Side-chain swaps in a minibinder against quercetin 2,3-dioxygenase

Target, quercetin 2,3-dioxygenase from Gammaproteobacteria: MAIQPIIKRAQEGKWLNVLGMQLQFLCTSDDTQGRYSSMLNTVPKGCGAPPHQHPWDEAFYVLKGEVEFQVGDEVYLLKPGDYILSPADTTHAFTGLSDEEGLMIAFESPGHSHRFFKEINDTVTQLPNDLVKMPAIGQRHKVTFVSQQDKR

Starting binder, 89 residues: MSEGKVKILKDDEEALILETNYGDYKVDIVYAKEYKEAWVLIKDLKDEDVSHILAMNEEGDELVRNVKNVKDLEKLREFVLRVLKIVRR

A model of the two together, with the target as the first chain:
Amino acid sequence: MAIQPIIKRAQEGKWLNVLGMQLQFLCTSDDTQGRYSSMLNTVPKGCGAPPHQHPWDEAFYVLKGEVEFQVGDEVYLLKPGDYILSPADTTHAFTGLSDEEGLMIAFESPGHSHRFFKEINDTVTQLPNDLVKMPAIGQRHKVTFVSQQDKR
Amino acid sequence: MSEGKVKILKDDEEALILETNYGDYKVDIVYAKEYKEAWVLIKDLKDEDVSHILAMNEEGDELVRNVKNVKDLEKLREFVLRVLKIVRR
Repeated sequence: MAIQPIIKRAQEGKWLNVLGMQLQFLCTSDDTQGRYSSMLNTVPKGCGAPPHQHPWDEAFYVLKGEVEFQVGDEVYLLKPGDYILSPADTTHAFTGLSDEEGLMIAFESPGHSHRFFKEINDTVTQLPNDLVKMPAIGQRHKVTFVSQQDKR
Repeated sequence: MSEGKVKILKDDEEALILETNYGDYKVDIVYAKEYKEAWVLIKDLKDEDVSHILAMNEEGDELVRNVKNVKDLEKLREFVLRVLKIVRR
């Protein structure tokens, strides 16, 4: 079956809450037969994604605010209009820096993250207790968190 | 620092959940026993809208750091590790 056209109007999307960060899928893996997905992420100051890696490409385009990215061993400051690609199996992280809440559009290929974030939104709702579920969710979705190192 | 007693909120086969105060923070430690991972919710007692998430394995390797402006974060992380070592008995 061919992928069908999708239109998502700005005010129509459903926001997921993932550990205090909000995101909205514009296009999911179900829409694209797994080929890719895309989402809007809010990035409040000091919040973001810790260093992690996964077997799919992920790219980001900043719409509002300023966001610091780690990709591999390098650190970049992204401002509105800036783009970064984190290739598959590359350690990456990001943190909101500006008082204005960051907003990004993210792209993934293949599109694997929708089920991961949806499961967190749907099942990790009673804090702190539901945090016990996070290790299993990470394993099921092949998200690997990377040690910040330095245990010499 | 002698801050708050450690309260056990839950202790079953899947999880040990502890709550304590550390300085200006309320700290809930959720130890997932099967995975040997600690997931930590940190709430700023002076700014109730601010919550932070930290996760680590039992060796102290950081798995998740979603925090902002936590005072003395490394000392708080060491405190969590000490608590985990005591209660994993």

The site centres on a largely nonpolar helical stretch of the target, including Pro128, Leu131, Val132, Met134 and Pro135. Binder strands lie against it, while binder loops reach the target's Gly46, Phe145 and Ser147. All structures and outcomes described here are model predictions, plausible but untested by experiment. Each step alters the binder and is compared with the baseline, the best design so far.

Step 1. Isoleucine in place of Glu59 is predicted to be neutral. Neither side chain at this loop position makes steady contact with the target, so exchanging a charge for a nonpolar group has little to act on. The starting design remains the baseline.

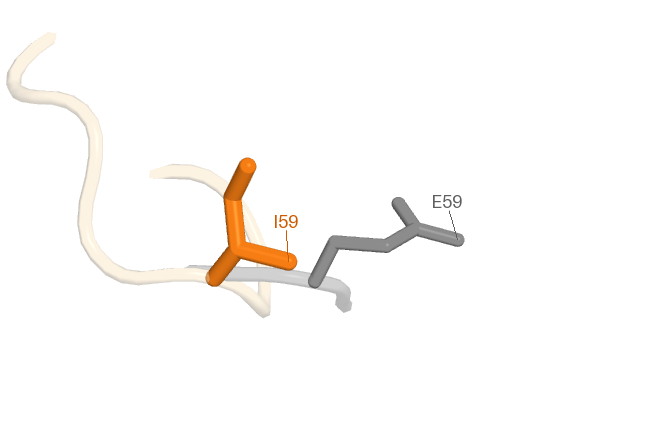
Isoleucine in place of Glu59, with the old side chain gray and the new one orange; target residues, blue in these close-ups, are too distant to appear. Dashes in these pictures mark polar contacts in a single prediction; only those that persist from model to model count as bonds in the text.

Step 2. With glutamine in place of Glu37 and tyrosine in place of Met56, the design ranks higher. Gln37 rests on the target's Pro135 as the glutamate did, and neither residue at position 56 touches the target steadily. The binder's Trp39 gains contact with target Leu19. An uncharged amide may suit the proline's nonpolar ring better than a carboxylate, but the swaps' contributions cannot be separated. Both enter the baseline.

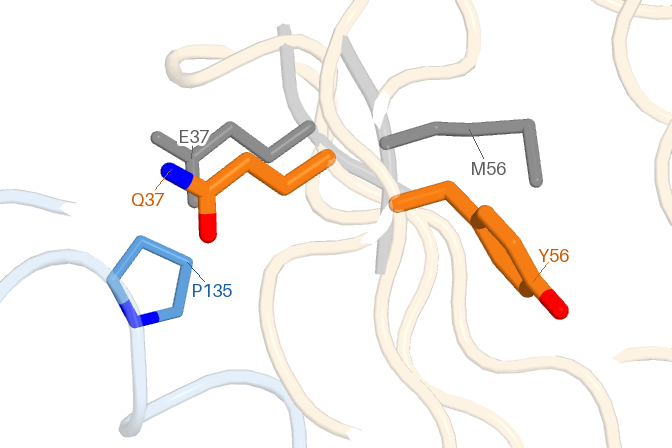
Glutamine in place of Glu37 and tyrosine in place of Met56, with target Pro135.

Step 3. Phenylalanine in place of Tyr35 leaves the ranking essentially unchanged. Either ring lies against the target's Pro135 and Ala136, suggesting that the hydroxyl adds little. Tyrosine stays.

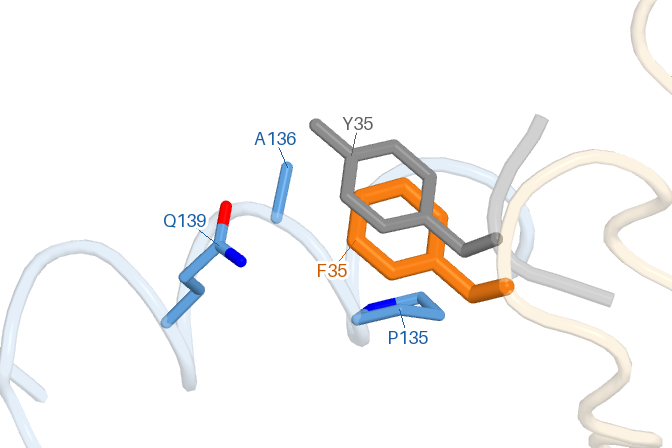
Phenylalanine in place of Tyr35, with target Pro135, Ala136 and Gln139.

Step 4. Isoleucine in place of Val30 is predicted to impair binding. Both side chains meet the target's Pro128, Leu131 and Val132, so the contacts alone do not explain the loss. Valine may already fill this space, leaving no room for another carbon, and it is retained.

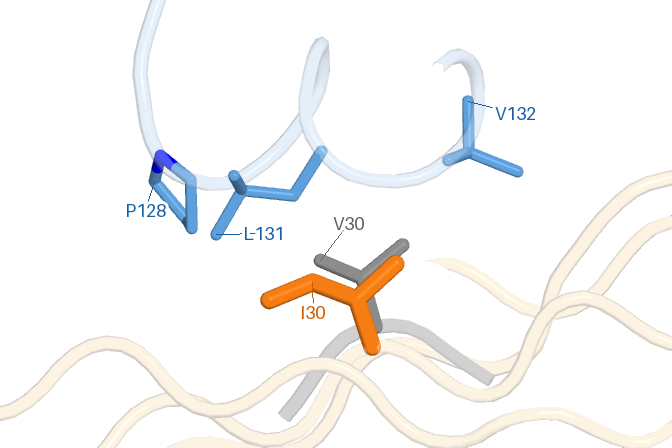
Isoleucine in place of Val30, with target Pro128, Leu131 and Val132.

Step 5. The modelled interface deteriorates with leucine in place of Ala32. Alanine touches the target's Pro135, and leucine also reaches Val132. However, the binder's Ala15, Tyr35 and Trp39 lose their hold on target Val132, Ala136 and Leu19, respectively. Leucine's bulk probably props the surfaces apart, and the swap is dropped.

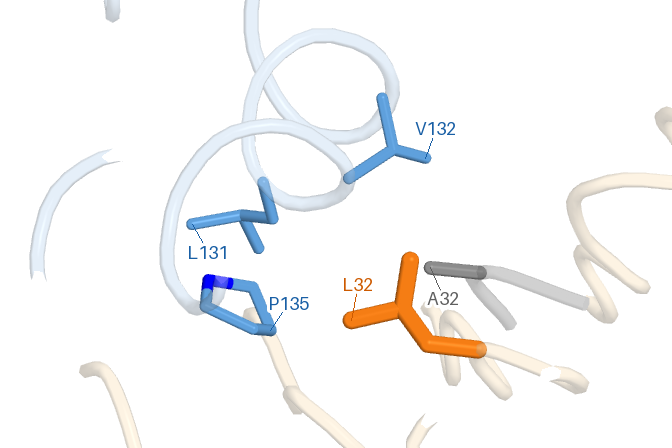
Leucine in place of Ala32, with target Leu131, Val132 and Pro135.

Step 6. Glycine in place of Leu63 is predicted to improve binding. Leucine lay against the target's Phe145, whereas glycine only grazes Gln148, and the binder shifts position. Its Trp39 now meets target Phe145 and Pro50, and its His52 hydrogen-bonds to the backbone of target Gly46. In exchange, binder Leu41 leaves target Leu127, and hydrogen bonds from binder Asp61 and Asn66 to target Ser147 and the Leu19 backbone disappear. Removing the leucine plausibly lets the larger tryptophan ring take over Phe145. This design becomes the baseline.

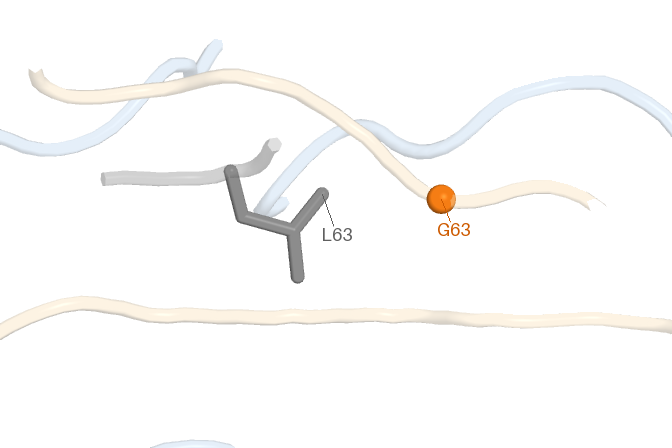
Glycine in place of Leu63, with the old binder laid onto the new pose and no target residue near enough to draw.

Step 7. Tyrosine in place of Asp61, together with isoleucine in place of Asn66, ranks level with the baseline. Asp61 only brushed the target's Lys151, while tyrosine lies along Ser147, Gln148 and Gln149 and forms a backbone hydrogen bond with Ser147. Position 66 trades a glancing contact with target Thr95 for one with Glu68. Added contact with this polar target loop brings no evident net gain, and neither swap is kept.

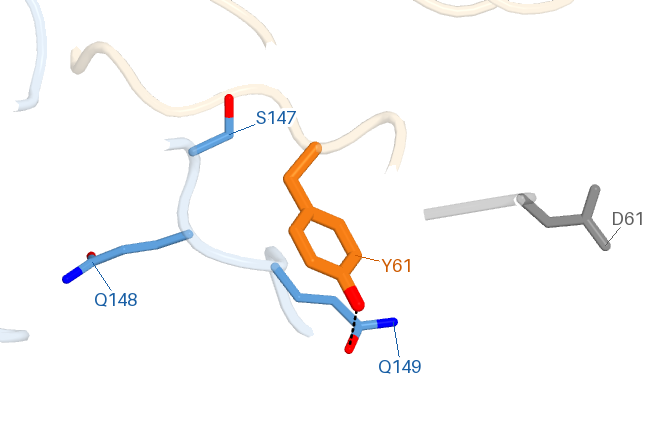
Tyrosine in place of Asp61, with target Ser147, Gln148 and Gln149 and the old binder laid onto the new pose.

Step 8. Valine in place of Ala32 and lysine in place of Leu41 are jointly predicted to be neutral. Valine adds the target's Val132 to the Pro135 contact, and position 41 moves from target Pro128 to Leu127. The binder's Tyr35 gains a hydrogen bond to target Gln139. Being smaller than leucine, valine may just fit at position 32, although the two swaps could offset each other. The baseline stands.

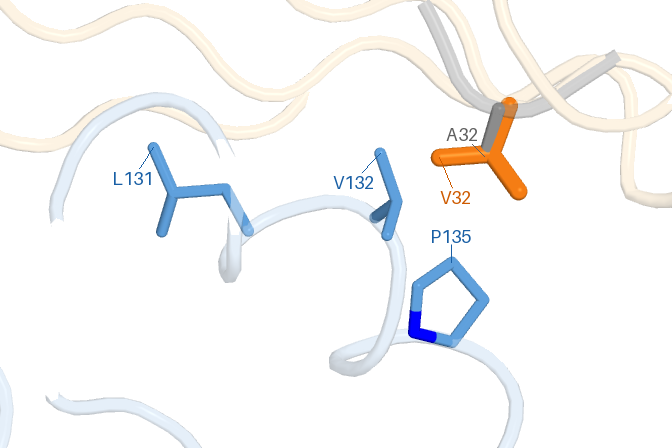
Valine in place of Ala32, with target Leu131, Val132 and Pro135.

Step 9. A design with asparagine in place of Asp28 and arginine in place of Ala32 is inferior by the score. Position 28 stays against the target's Pro128. Arginine keeps the Pro135 contact, reaches Val132 and hydrogen-bonds to its backbone, while the binder's Glu14 loses Val132 and its Ile17 gains it. As with leucine, crowding at position 32 is a plausible cause, though it is not isolated here. Both swaps are discarded.

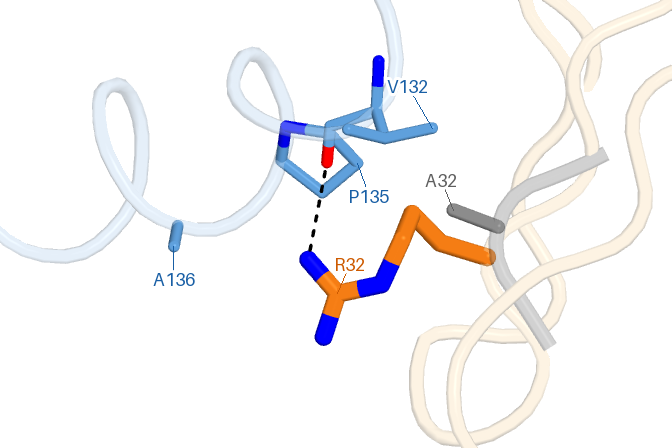
Arginine in place of Ala32, with target Val132, Pro135 and Ala136.

Step 10. Glutamate in place of Lys5 makes no appreciable difference to the ranking. Neither residue engages the target steadily, which probably explains why reversing the charge is tolerated. Lysine remains.

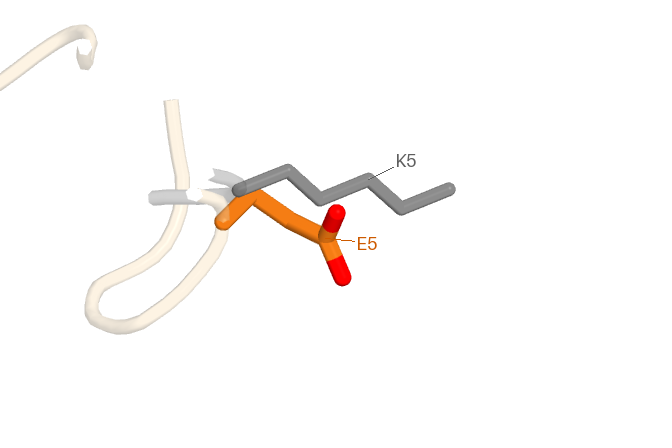
Glutamate in place of Lys5, with no target residue near enough to draw.

Step 11. With histidine in place of Tyr35 and serine in place of Glu58, the modelled interface neither improves nor deteriorates. Histidine covers the target's Pro135 and Ala136 as tyrosine does, and position 58 has no lasting target contact in either form. A smaller, more polar ring appears sufficient at position 35. The baseline is unchanged.

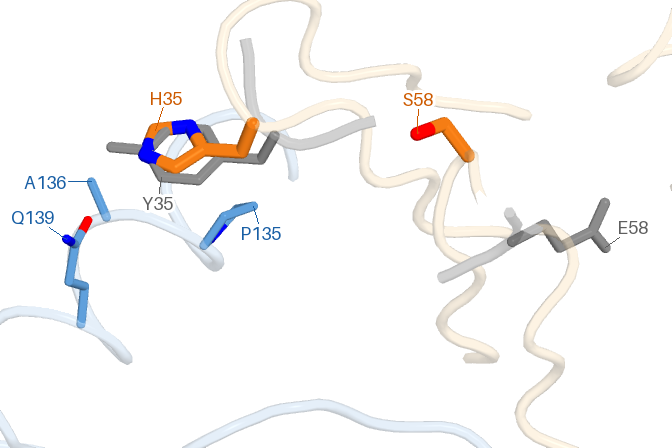
Histidine in place of Tyr35 and serine in place of Glu58, with target Pro135, Ala136 and Gln139.

Step 12. Tyrosine in place of Leu41 is predicted to be neutral. The ring spans the target's Leu127 and Pro128, where leucine touched only Pro128. This position seems to have room for extra bulk without profiting from it, and leucine stays.

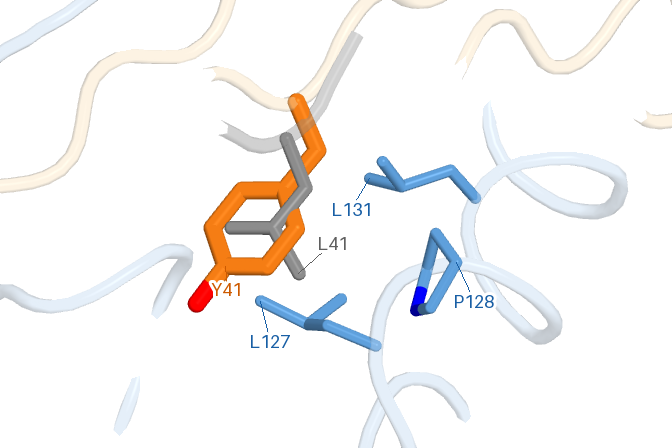
Tyrosine in place of Leu41, with target Leu127, Pro128 and Leu131.

Step 13. Asparagine in place of Asp28, combined with glycine in place of Glu62, is predicted to be beneficial. Asn28 preserves the contact with target Pro128. Glu62 only skimmed the target's Gln148, and glycine lightly touches Pro51 and Val146. The binder's Gln37 now hydrogen-bonds to the backbone of target Phe145 and rests on Val146, while its Tyr35 bonds to target Gln139. A more flexible loop may let the surfaces settle together, and losing negative charge may help, but neither swap is tested alone. Both join the baseline, which also makes arginine the likelier liability in step 9.

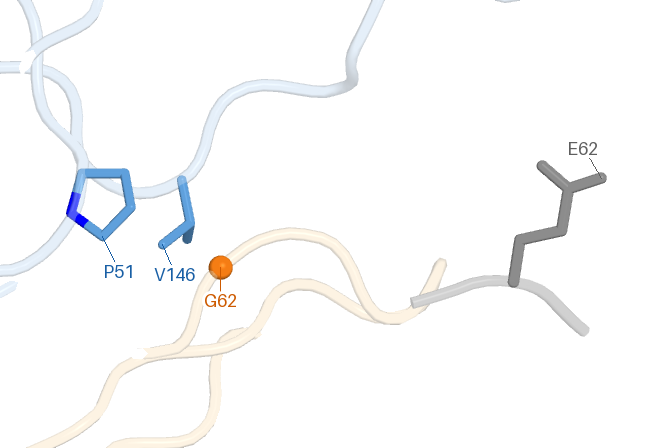
Glycine in place of Glu62, with target Pro51 and Val146 and the old binder laid onto the new pose.

Step 14. Isoleucine in place of Ala55 ranks lower. It adds the target's Phe145 to alanine's contact with Pro50, but the binder shifts. Its Gln37 loses both the Phe145 backbone hydrogen bond and the Val146 contact, and its Ile53 leaves target Leu131. The branched side chain seems to act as a wedge, and alanine is retained.

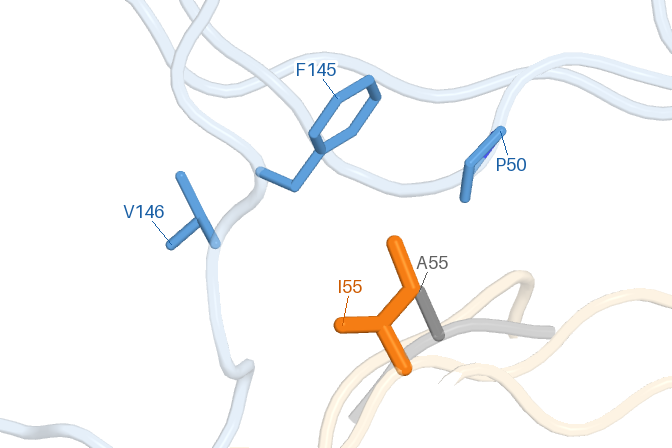
Isoleucine in place of Ala55, with target Pro50, Phe145 and Val146.

Step 15. Phenylalanine in place of Tyr35, with glutamate in place of Val64, ranks about the same as the baseline. Phenylalanine keeps the target's Pro135 and Ala136 and touches Gln139 without hydrogen-bonding to it. Glutamate gives up valine's contact with target Thr95. Neither lost interaction appears essential, and neither swap is adopted.

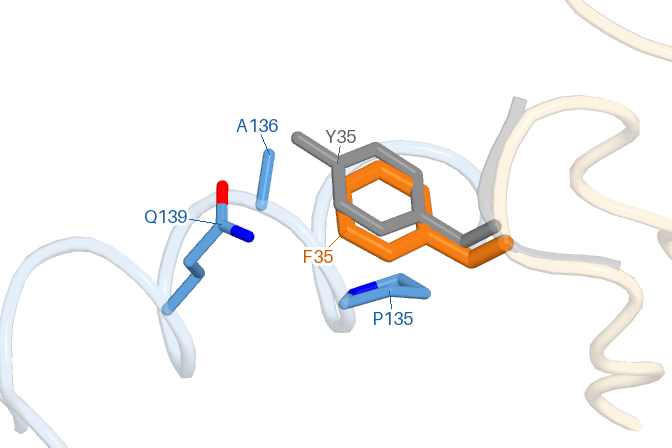
Phenylalanine in place of Tyr35, with target Pro135, Ala136 and Gln139.

The best design is that of step 13, carrying Asn28, Gln37, Tyr56, Gly62 and Gly63. It ranks far higher than the starting binder, and its interface is predicted with confidence.

Final binder: MSEGKVKILKDDEEALILETNYGDYKVNIVYAKEYKQAWVLIKDLKDEDVSHILAYNEEGDGGVRNVKNVKDLEKLREFVLRVLKIVRR

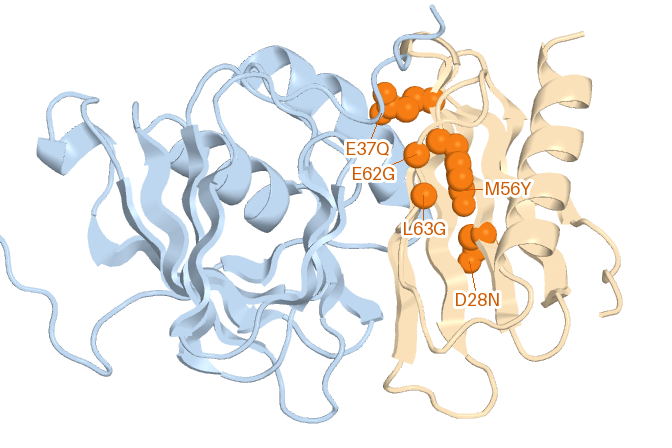
The final complex, with the target pale blue, the binder pale orange and side chains that differ from the start as orange spheres.

Against this target, the predictions favor a closely fitting, largely nonpolar binder face. Binder Val30 sits on the target's Pro128, Leu131 and Val132, and binder Trp39, never itself varied, bridges that helix to the target's Pro50 and Phe145. Binder positions 32 and 55 are best kept small, and position 35 accepts any of the aromatic rings tried over target Pro135 and Ala136. The favored design has uncharged amides at binder positions 28 and 37 and glycines at 62 and 63, although only Gly63 is shown to help on its own. Its backbone hydrogen bonds run from binder Gln37, His52 and Asn57 to target Phe145, Gly46 and Val146, respectively.

The swaps to avoid are isoleucine at binder position 30 or 55, and leucine or probably arginine at 32. Larger side chains at 41 and 61 add contact without evident predicted benefit, so the fit of the whole face appears to matter more than the reach of any one residue.